Scientist: What surface of the target does this nanobody cover?

Colleague: It covers a patch of bacterial aspartate 1-decarboxylase where an acidic helix lies beside strands bearing basic residues and isoleucines. All the structures and outcomes here come from computation, without experimental testing.

Scientist: The target sequence is: MQRNMLRAKLHRATVTQADLDYEGSCGIDEDLLDAADMREYEKIELYNVNNGERFSTYIIKGKRGSGEISLNGAAARRAHVGDKLIICTYAPMNEEEVANYKPKIVLLGDGNRIKEIKAV

The starting nanobody, numbered sequentially rather than by an antibody scheme, is: QVQLQESGGGLVQSGGSLRLSCAASRNIDKFFFLGWYRQAPGNQRELVASIFSDGSTKYVDSVKGRFTISRDIAENTVYLQMNSLNPEDTAVYYCKGILTEGGGNHSYWGKGTQVTVSS

A model of the two together, with the target as the first chain:
């Protein structure tokens, strides 16, 4: 039996760009990807704290060290610059994997600075 | 300002082992992420192994079971133990750290150390 488990989360990421005319995706600073153990083209679920929108897209690499969280294409209609997002990845896991698993949770502060990486 | 300095590279025959060290000029327990990357000629720099502030580790599939990342907080050093080396592991190995200071997150890179695996 497979369970779809929270694998990683960027908590309260601030939207830095929203570009309706660019190809759809979510650009994420490569340093944030490293810290959250996330990969380019991984599917993400995004929850907008400011307006309640929930949507999904995939990751593209953003400029390293920039603090970038950009929403492109249709996703840009779901948020404004400055909005706070909860960005999650999920993965299917069997019961053995679930028993030995810990999600990677990264708490962000102002300017998308890393505040903490939580162990669960 | 943080400085990272790699050491321990060199020439080793296939099947051999090397241990890389990355000495930091700042307390390494303040880094949210510490990682080893490698770059072979003509290729992009790729992440090989990482250790996070919570002590957890991750590896790319090509090195799982052969490489081990660790840290010694007292010595301000991150290690990469590389066992069962093969010629495809030949590359310049770079240490990287990420910490928060001033107005944002900053990544710091070492200058690299050459690892050459002969057949």
């Amino acid at each position: 039996m497979q369970r779809n488990m929270l694998r990683a989360k960027l908590h309260r990421a601030t939207v830095t760009q929203a570009d309706l005319d660019y190809e759809g995706s979510c650009g994420i600073d490569e340093d944030l990807l490293d810290a959250a153990d996330m990969r380019e083209y991984e599917k993400i679920e995004l929850y907008n704290v400011n307006n309640g929108e929930r949507f999904s897209t995939y990751i593209i690499k953003g400029k390293r060290g920039s603090g970038e969280i950009s929403l492109n294409g249709a996703a840009a209609r779901r948020a404004h610059v400055g909005d706070k997002l909860i960005i999650c990845t999920y993965a299917p896991m069997n019961e053995e994997e679930v028993a030995n698993y810990k999600p990677k949770i990264v708490l962000l502060g102002d300017g998308n600075r890393i505040k903490e990486i939580k162990a669960v | 300002q943080v400085q990272l300095q790699e050491s321990g590279g060199g020439l080793v025959q296939s099947g051999g082992s090397l241990r890389l060290s990355c000495a930091a000029s700042r307390n390494i327990d303040k880094f949210f992420f510490l990682g080893w990357y490698r770059q072979a000629p003509g290729n992009q720099r790729e992440l090989v192994a990482s250790i996070f502030s919570d002590g957890s580790t991750k590896y790319v599939d090509s090195v799982k079971g052969r490489f081990t990342i660790s840290r010694d907080i007292a010595e301000n050093t991150v290690y990469l133990q590389m066992n069962s080396l093969n010629p495809e592991d030949t590359a310049v190995y770079y240490c990287k750290g990420i910490l928060t200071e001033g107005g944002g997150n900053h990544s710091y890179w070492g200058k690299g150390t050459q690892v050459t695996v002969s057949s």

Each mutant builds on the best binder so far, the parent sequence. What does Gly104Arg in CDR3 do?

Colleague: It is predicted to be beneficial, and joins the parent sequence. Glycine only grazes target Arg113, whereas arginine hydrogen-bonds to the backbone of target Gly65. Its long reach probably supplies an extra anchor.

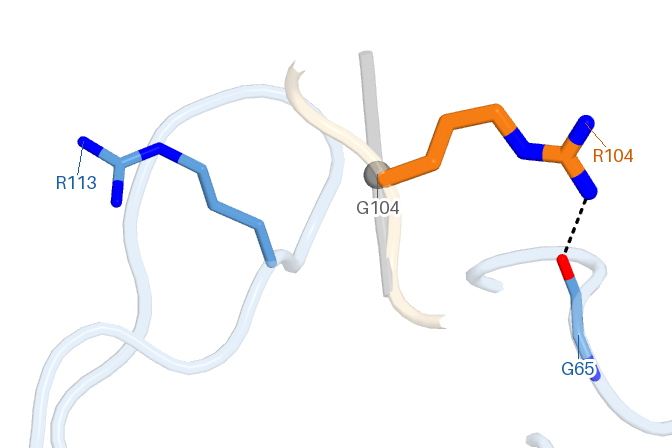
Gly104Arg is shown with the old residue gray, the new orange, and target Gly65 and Arg113 blue. Throughout, dashed lines are the polar contacts of just the one model drawn; the text goes by what most predictions agree on, which may be fewer bonds.

Scientist: What about Lys58Arg in CDR2 with Lys96Leu in CDR3?

Colleague: The pair is predicted to be beneficial, so both carry forward. Arg58 keeps the salt bridge to target Asp37, though near positive target Lys104. Leu96 gives up salt bridges to target Asp31 and Asp34 but removes a positive charge beside target Arg64. That relief may help, but neither mutation can be credited alone.

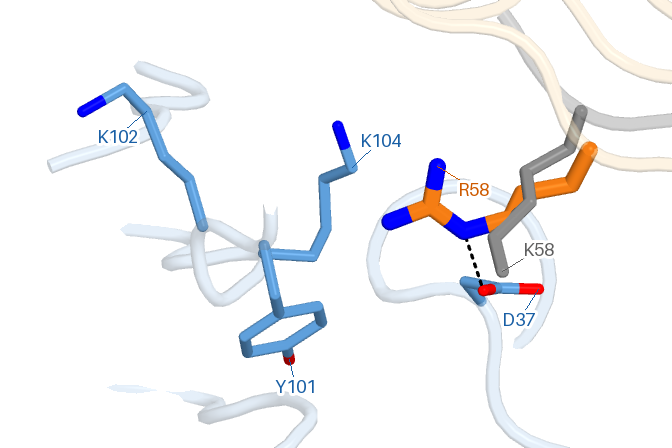
Lys58Arg appears with target Asp37, Lys102 and Lys104.

Scientist: And Phe33Trp in CDR1?

Colleague: The prediction is strongly deleterious. Phenylalanine rests against target Asp34, while the mutant cannot be placed reliably. The double ring may be too bulky beside the helix.

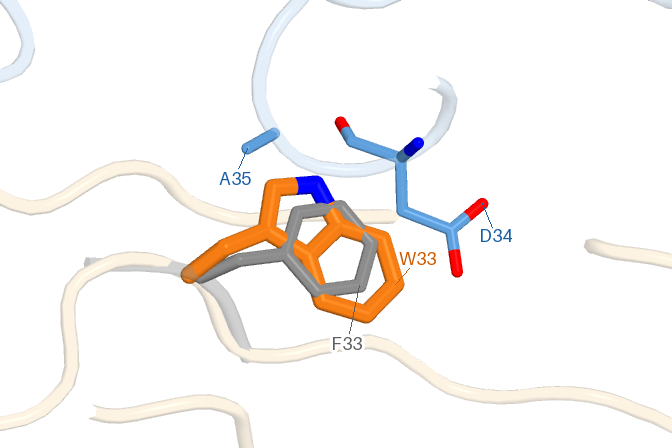
Phe33Trp is overlaid on the parent pose beside target Asp34 and Ala35.

Scientist: How does Phe52Trp in CDR2 fare?

Colleague: It is predicted to be neutral, so Phe52 stays. Tryptophan retains packing against target Ala35, Asp37 and Lys104, reaches Ile117 and hydrogen-bonds to the Ala35 backbone. The added contacts bring no evident gain.

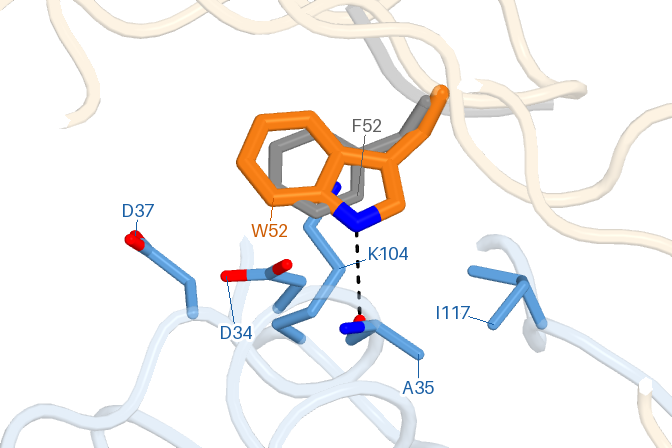
Phe52Trp is drawn with target Ala35, Asp37, Lys104 and Ile117.

Scientist: Suppose CDR2 takes Ser53Ala and Asp54Trp together?

Colleague: That is predicted to be highly deleterious. In the parent sequence, Ser53 brushes target Ile117 and Asp54 forms a salt bridge with target Lys104. The mutant has no dependable binding arrangement, possibly from losing that bridge, though the mutations aren't separated.

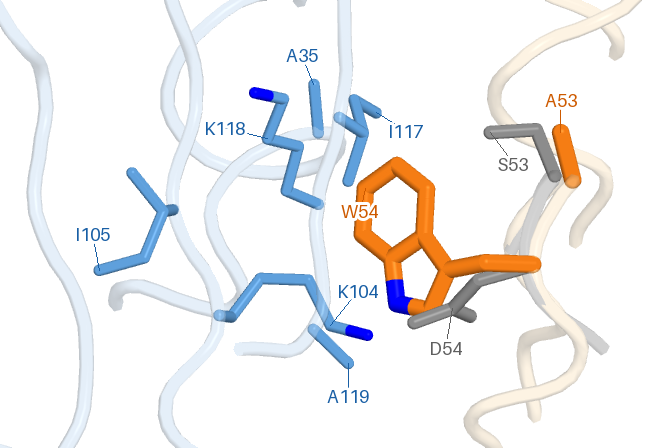
Ser53Ala and Asp54Trp are overlaid on the parent pose near target Lys104 and Ile117.

Scientist: What about Ser53Leu alone?

Colleague: A deleterious effect is predicted. Serine's glancing contact with target Ile117 disappears, and leucine finds no lasting partner, so its hydrophobic surface may go unused.

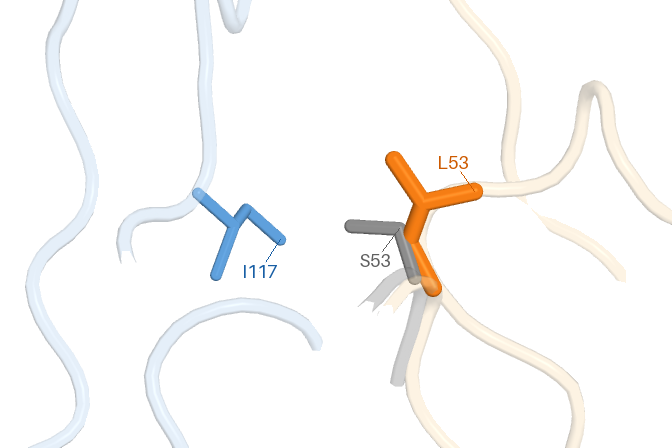
Ser53Leu is shown beside target Ile117.

Scientist: And Asp54Val with Thr100Asn in CDR3?

Colleague: Together they are predicted to be strongly deleterious. Valine cannot form the salt bridge to target Lys104, and the original Thr100 lies against target Arg113 while hydrogen-bonding to the Ile114 backbone. Either change could explain why no convincing complex emerges.

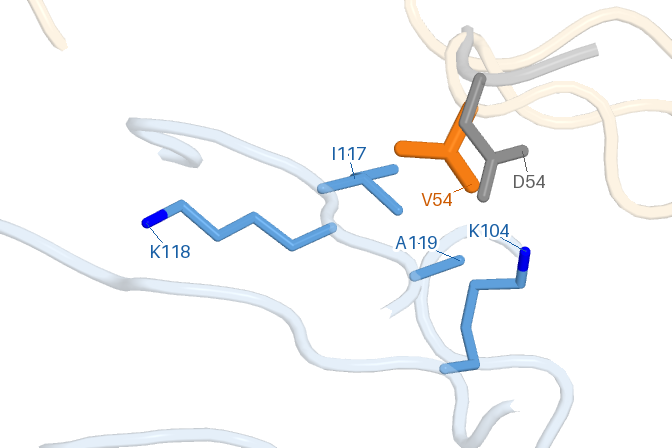
Asp54Val is overlaid on the parent pose near target Lys104 and Ala119.

Scientist: What does Ser53Thr do?

Colleague: It is predicted to be severely deleterious. Threonine still skims target Ile117, but the binder shifts, parting its Phe32 from target Lys115 and its Phe52 from target Ala35. The branched side chain may disturb the loop's shape.

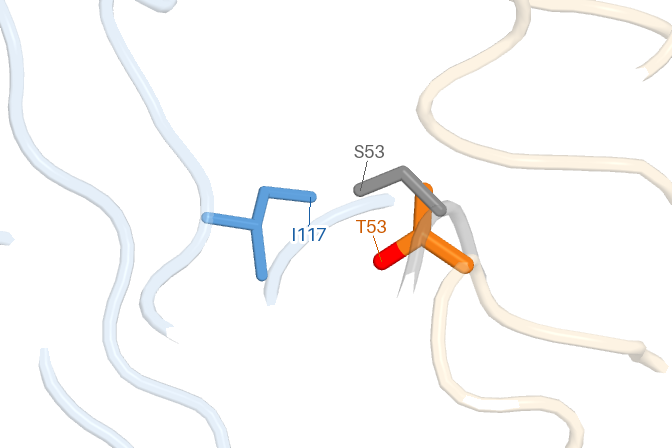
Ser53Thr appears beside target Ile117.

Scientist: How about Phe32Leu in CDR1 with Arg58Asn?

Colleague: A large deleterious effect is predicted, with the binder's placement uncertain. Phe32 spans the target strand from Ile114 to Ile117, and Arg58 pairs with target Asp37. Leucine offers less surface and asparagine no charge, so either could be responsible.

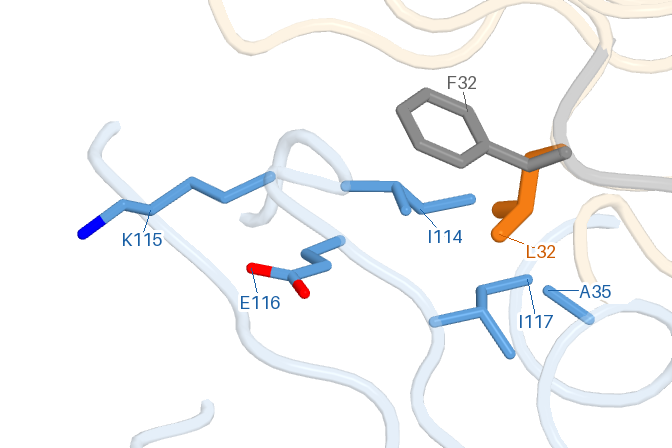
Phe32Leu is overlaid on the parent pose beside target Ile114 through Ile117.

Scientist: What happens with Ser56Asp in CDR2?

Colleague: This mutation is predicted to be beneficial and enters the parent sequence. A hydrogen bond to target Lys104 becomes a salt bridge, so binder Asp54 and Asp56 share that lysine, probably balancing its charge better. Binder Phe52 trades target Asp37 for Ile117, and binder Arg58 gains a hydrogen bond to the target Lys102 backbone, despite approaching positive target Arg7.

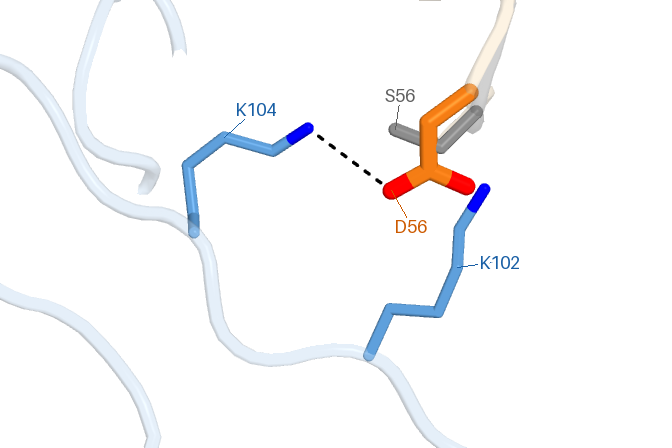
Ser56Asp is drawn with target Lys102 and Lys104.

Scientist: And Arg58Phe?

Colleague: It is predicted to be strongly deleterious, leaving no trustworthy pose. Phenylalanine can supply neither the salt bridge to target Asp37 nor the hydrogen bond to target Lys102. These apparently outweigh arginine's repulsion from nearby positive charges.

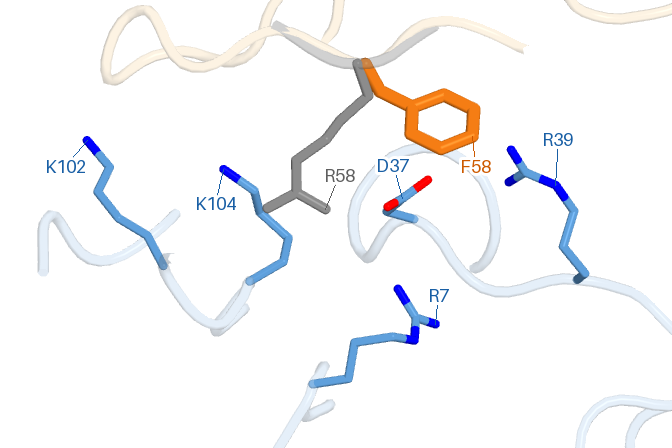
Arg58Phe is overlaid on the parent pose near target Arg7, Asp37 and Lys102.

Scientist: What about Arg58Lys with Asn105Tyr in CDR3?

Colleague: The combination is predicted to be highly deleterious, and its docking is unresolved. Asn105 hydrogen-bonds to the target backbone at Asn112 and Ile114, which bulky tyrosine is unlikely to reproduce. Lys58 is compatible with the starting interface, making tyrosine the likelier cause, though it isn't isolated.

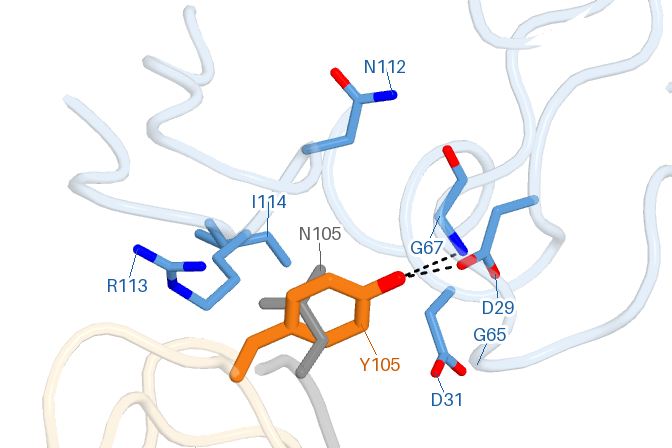
Asn105Tyr appears with target Asn112, Arg113 and Ile114.

Scientist: How does Asp54Gln fare?

Colleague: The prediction is severely deleterious. Aspartate pairs with target Lys104 and touches Ala119, whereas glutamine yields no reliable complex. Every replacement here removes the negative charge, suggesting it matters even with binder Asp56 present.

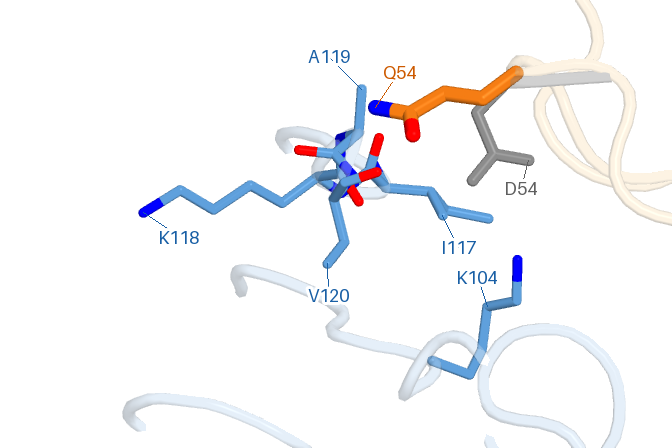
Asp54Gln is overlaid on the parent pose beside target Lys104 and Ala119.

Scientist: And Phe52Tyr?

Colleague: That is predicted to be strongly deleterious. Phenylalanine nestles against target Ala35, Lys104 and Ile117, but the mutant's position is uncertain. Tryptophan is tolerated in an earlier parent sequence, so size alone seems an unlikely cause; perhaps the hydroxyl lacks a partner.

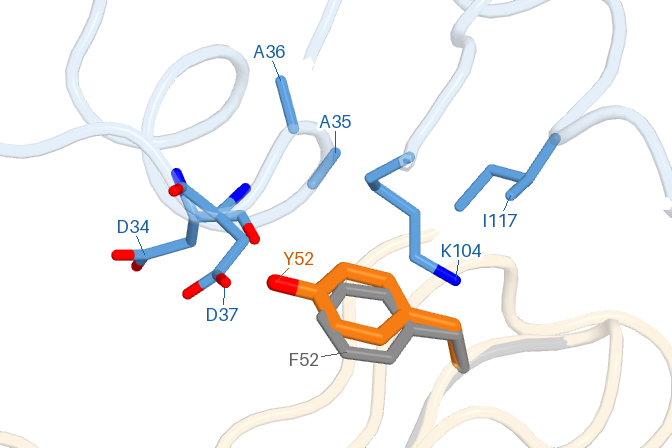
Phe52Tyr is overlaid on the parent pose near target Ala35, Lys104 and Ile117.

Scientist: What if Ser53Asn accompanies Asp56Ser?

Colleague: A large deleterious effect is predicted. Asparagine, like serine, only brushes target Ile117, while position 56 returns from a salt bridge to a hydrogen bond with target Lys104. That undoes an earlier gain, and replacing Ser53 may add to the cost.

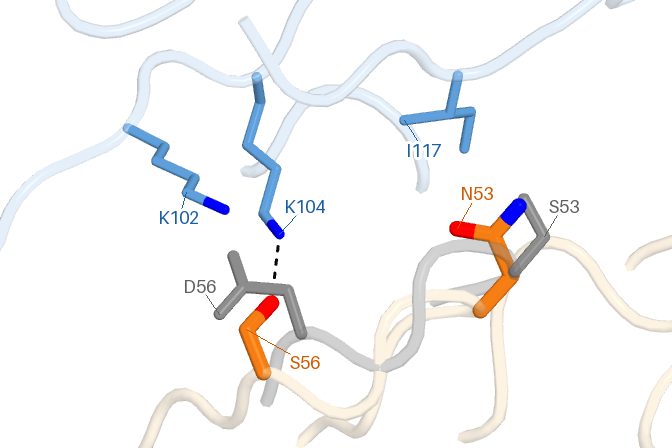
Ser53Asn and Asp56Ser are shown with target Lys102, Lys104 and Ile117.

Scientist: What does Phe33Tyr do?

Colleague: It is predicted to be neutral and isn't retained. Both rings lie against target Asp34, suggesting that a single aromatic ring fits with or without a hydroxyl.

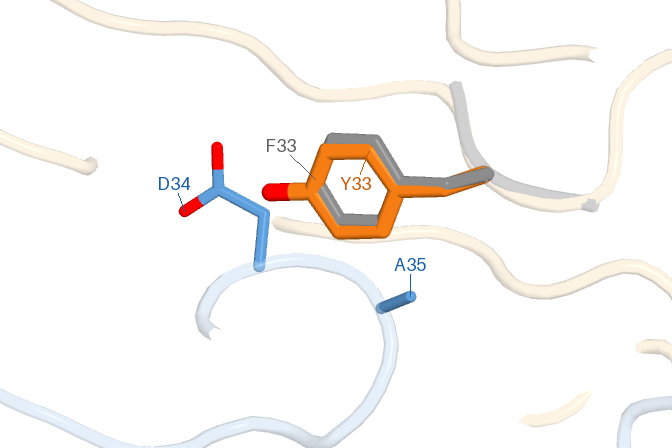
Phe33Tyr appears beside target Asp34 and Ala35.

Scientist: How about Ser107Asn in CDR3?

Colleague: This is predicted to be highly deleterious. Serine hydrogen-bonds to target Asp31, and no credible arrangement emerges with asparagine. The longer amide may not fit the same space.

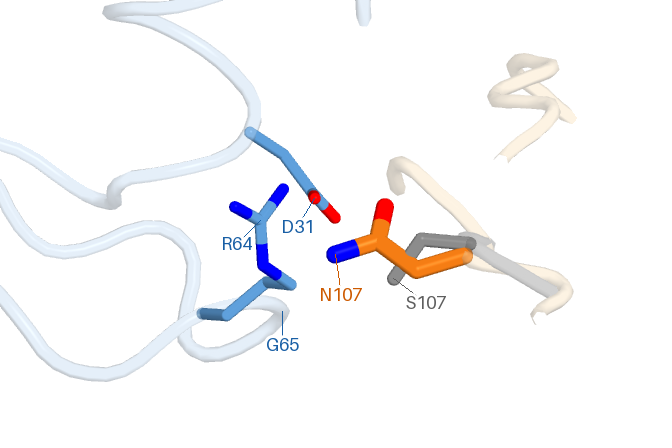
Ser107Asn is overlaid on the parent pose near target Asp31 and Arg64.

Scientist: And its neighbor, His106Tyr?

Colleague: The prediction is neutral, so His106 stays. Either ring scarcely reaches target Asp31, which probably explains the indifference.

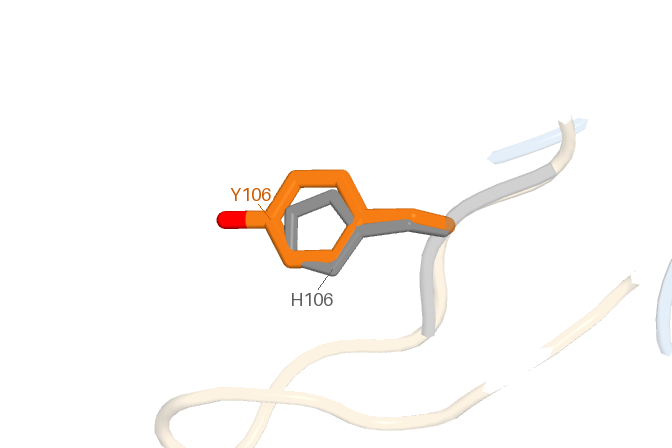
His106Tyr is shown with no target residue close enough to draw.

Scientist: Which design is best overall?

Colleague: The one carrying Lys58Arg, Lys96Leu, Gly104Arg and Ser56Asp. It is predicted to be far better than the start, with a confidently modelled interface.

Its sequence is: QVQLQESGGGLVQSGGSLRLSCAASRNIDKFFFLGWYRQAPGNQRELVASIFSDGDTRYVDSVKGRFTISRDIAENTVYLQMNSLNPEDTAVYYCLGILTEGGRNHSYWGKGTQVTVSS

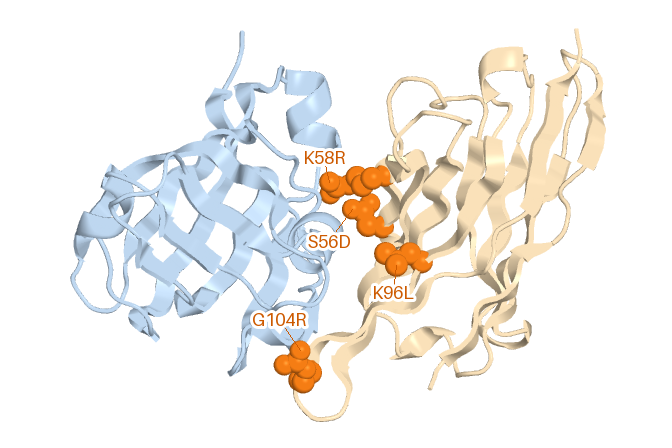
The final complex shows the target pale blue and the binder pale orange, with changed side chains as orange spheres.

Scientist: So what does this target want from a binder?

Colleague: The predictions favor matched charges in CDR2: aspartates at 54 and 56 for target Lys104, and arginine at 58 for target Asp37. They also favor aromatic packing, with binder Phe32 on the target strand, phenylalanine or tyrosine at 33 on the helix, and phenylalanine, or perhaps tryptophan, at 52.

In CDR3, they favor compact polar residues, with Thr100 and Asn105 bonding to the target backbone and Ser107 to target Asp31. Binder Arg104 adds a longer reach to target Gly65, while Leu96 has support only alongside Arg58.

They argue against replacing binder Ser53, removing the charge at 54 or 58, or introducing tryptophan at 33, tyrosine at 52 or asparagine at 107.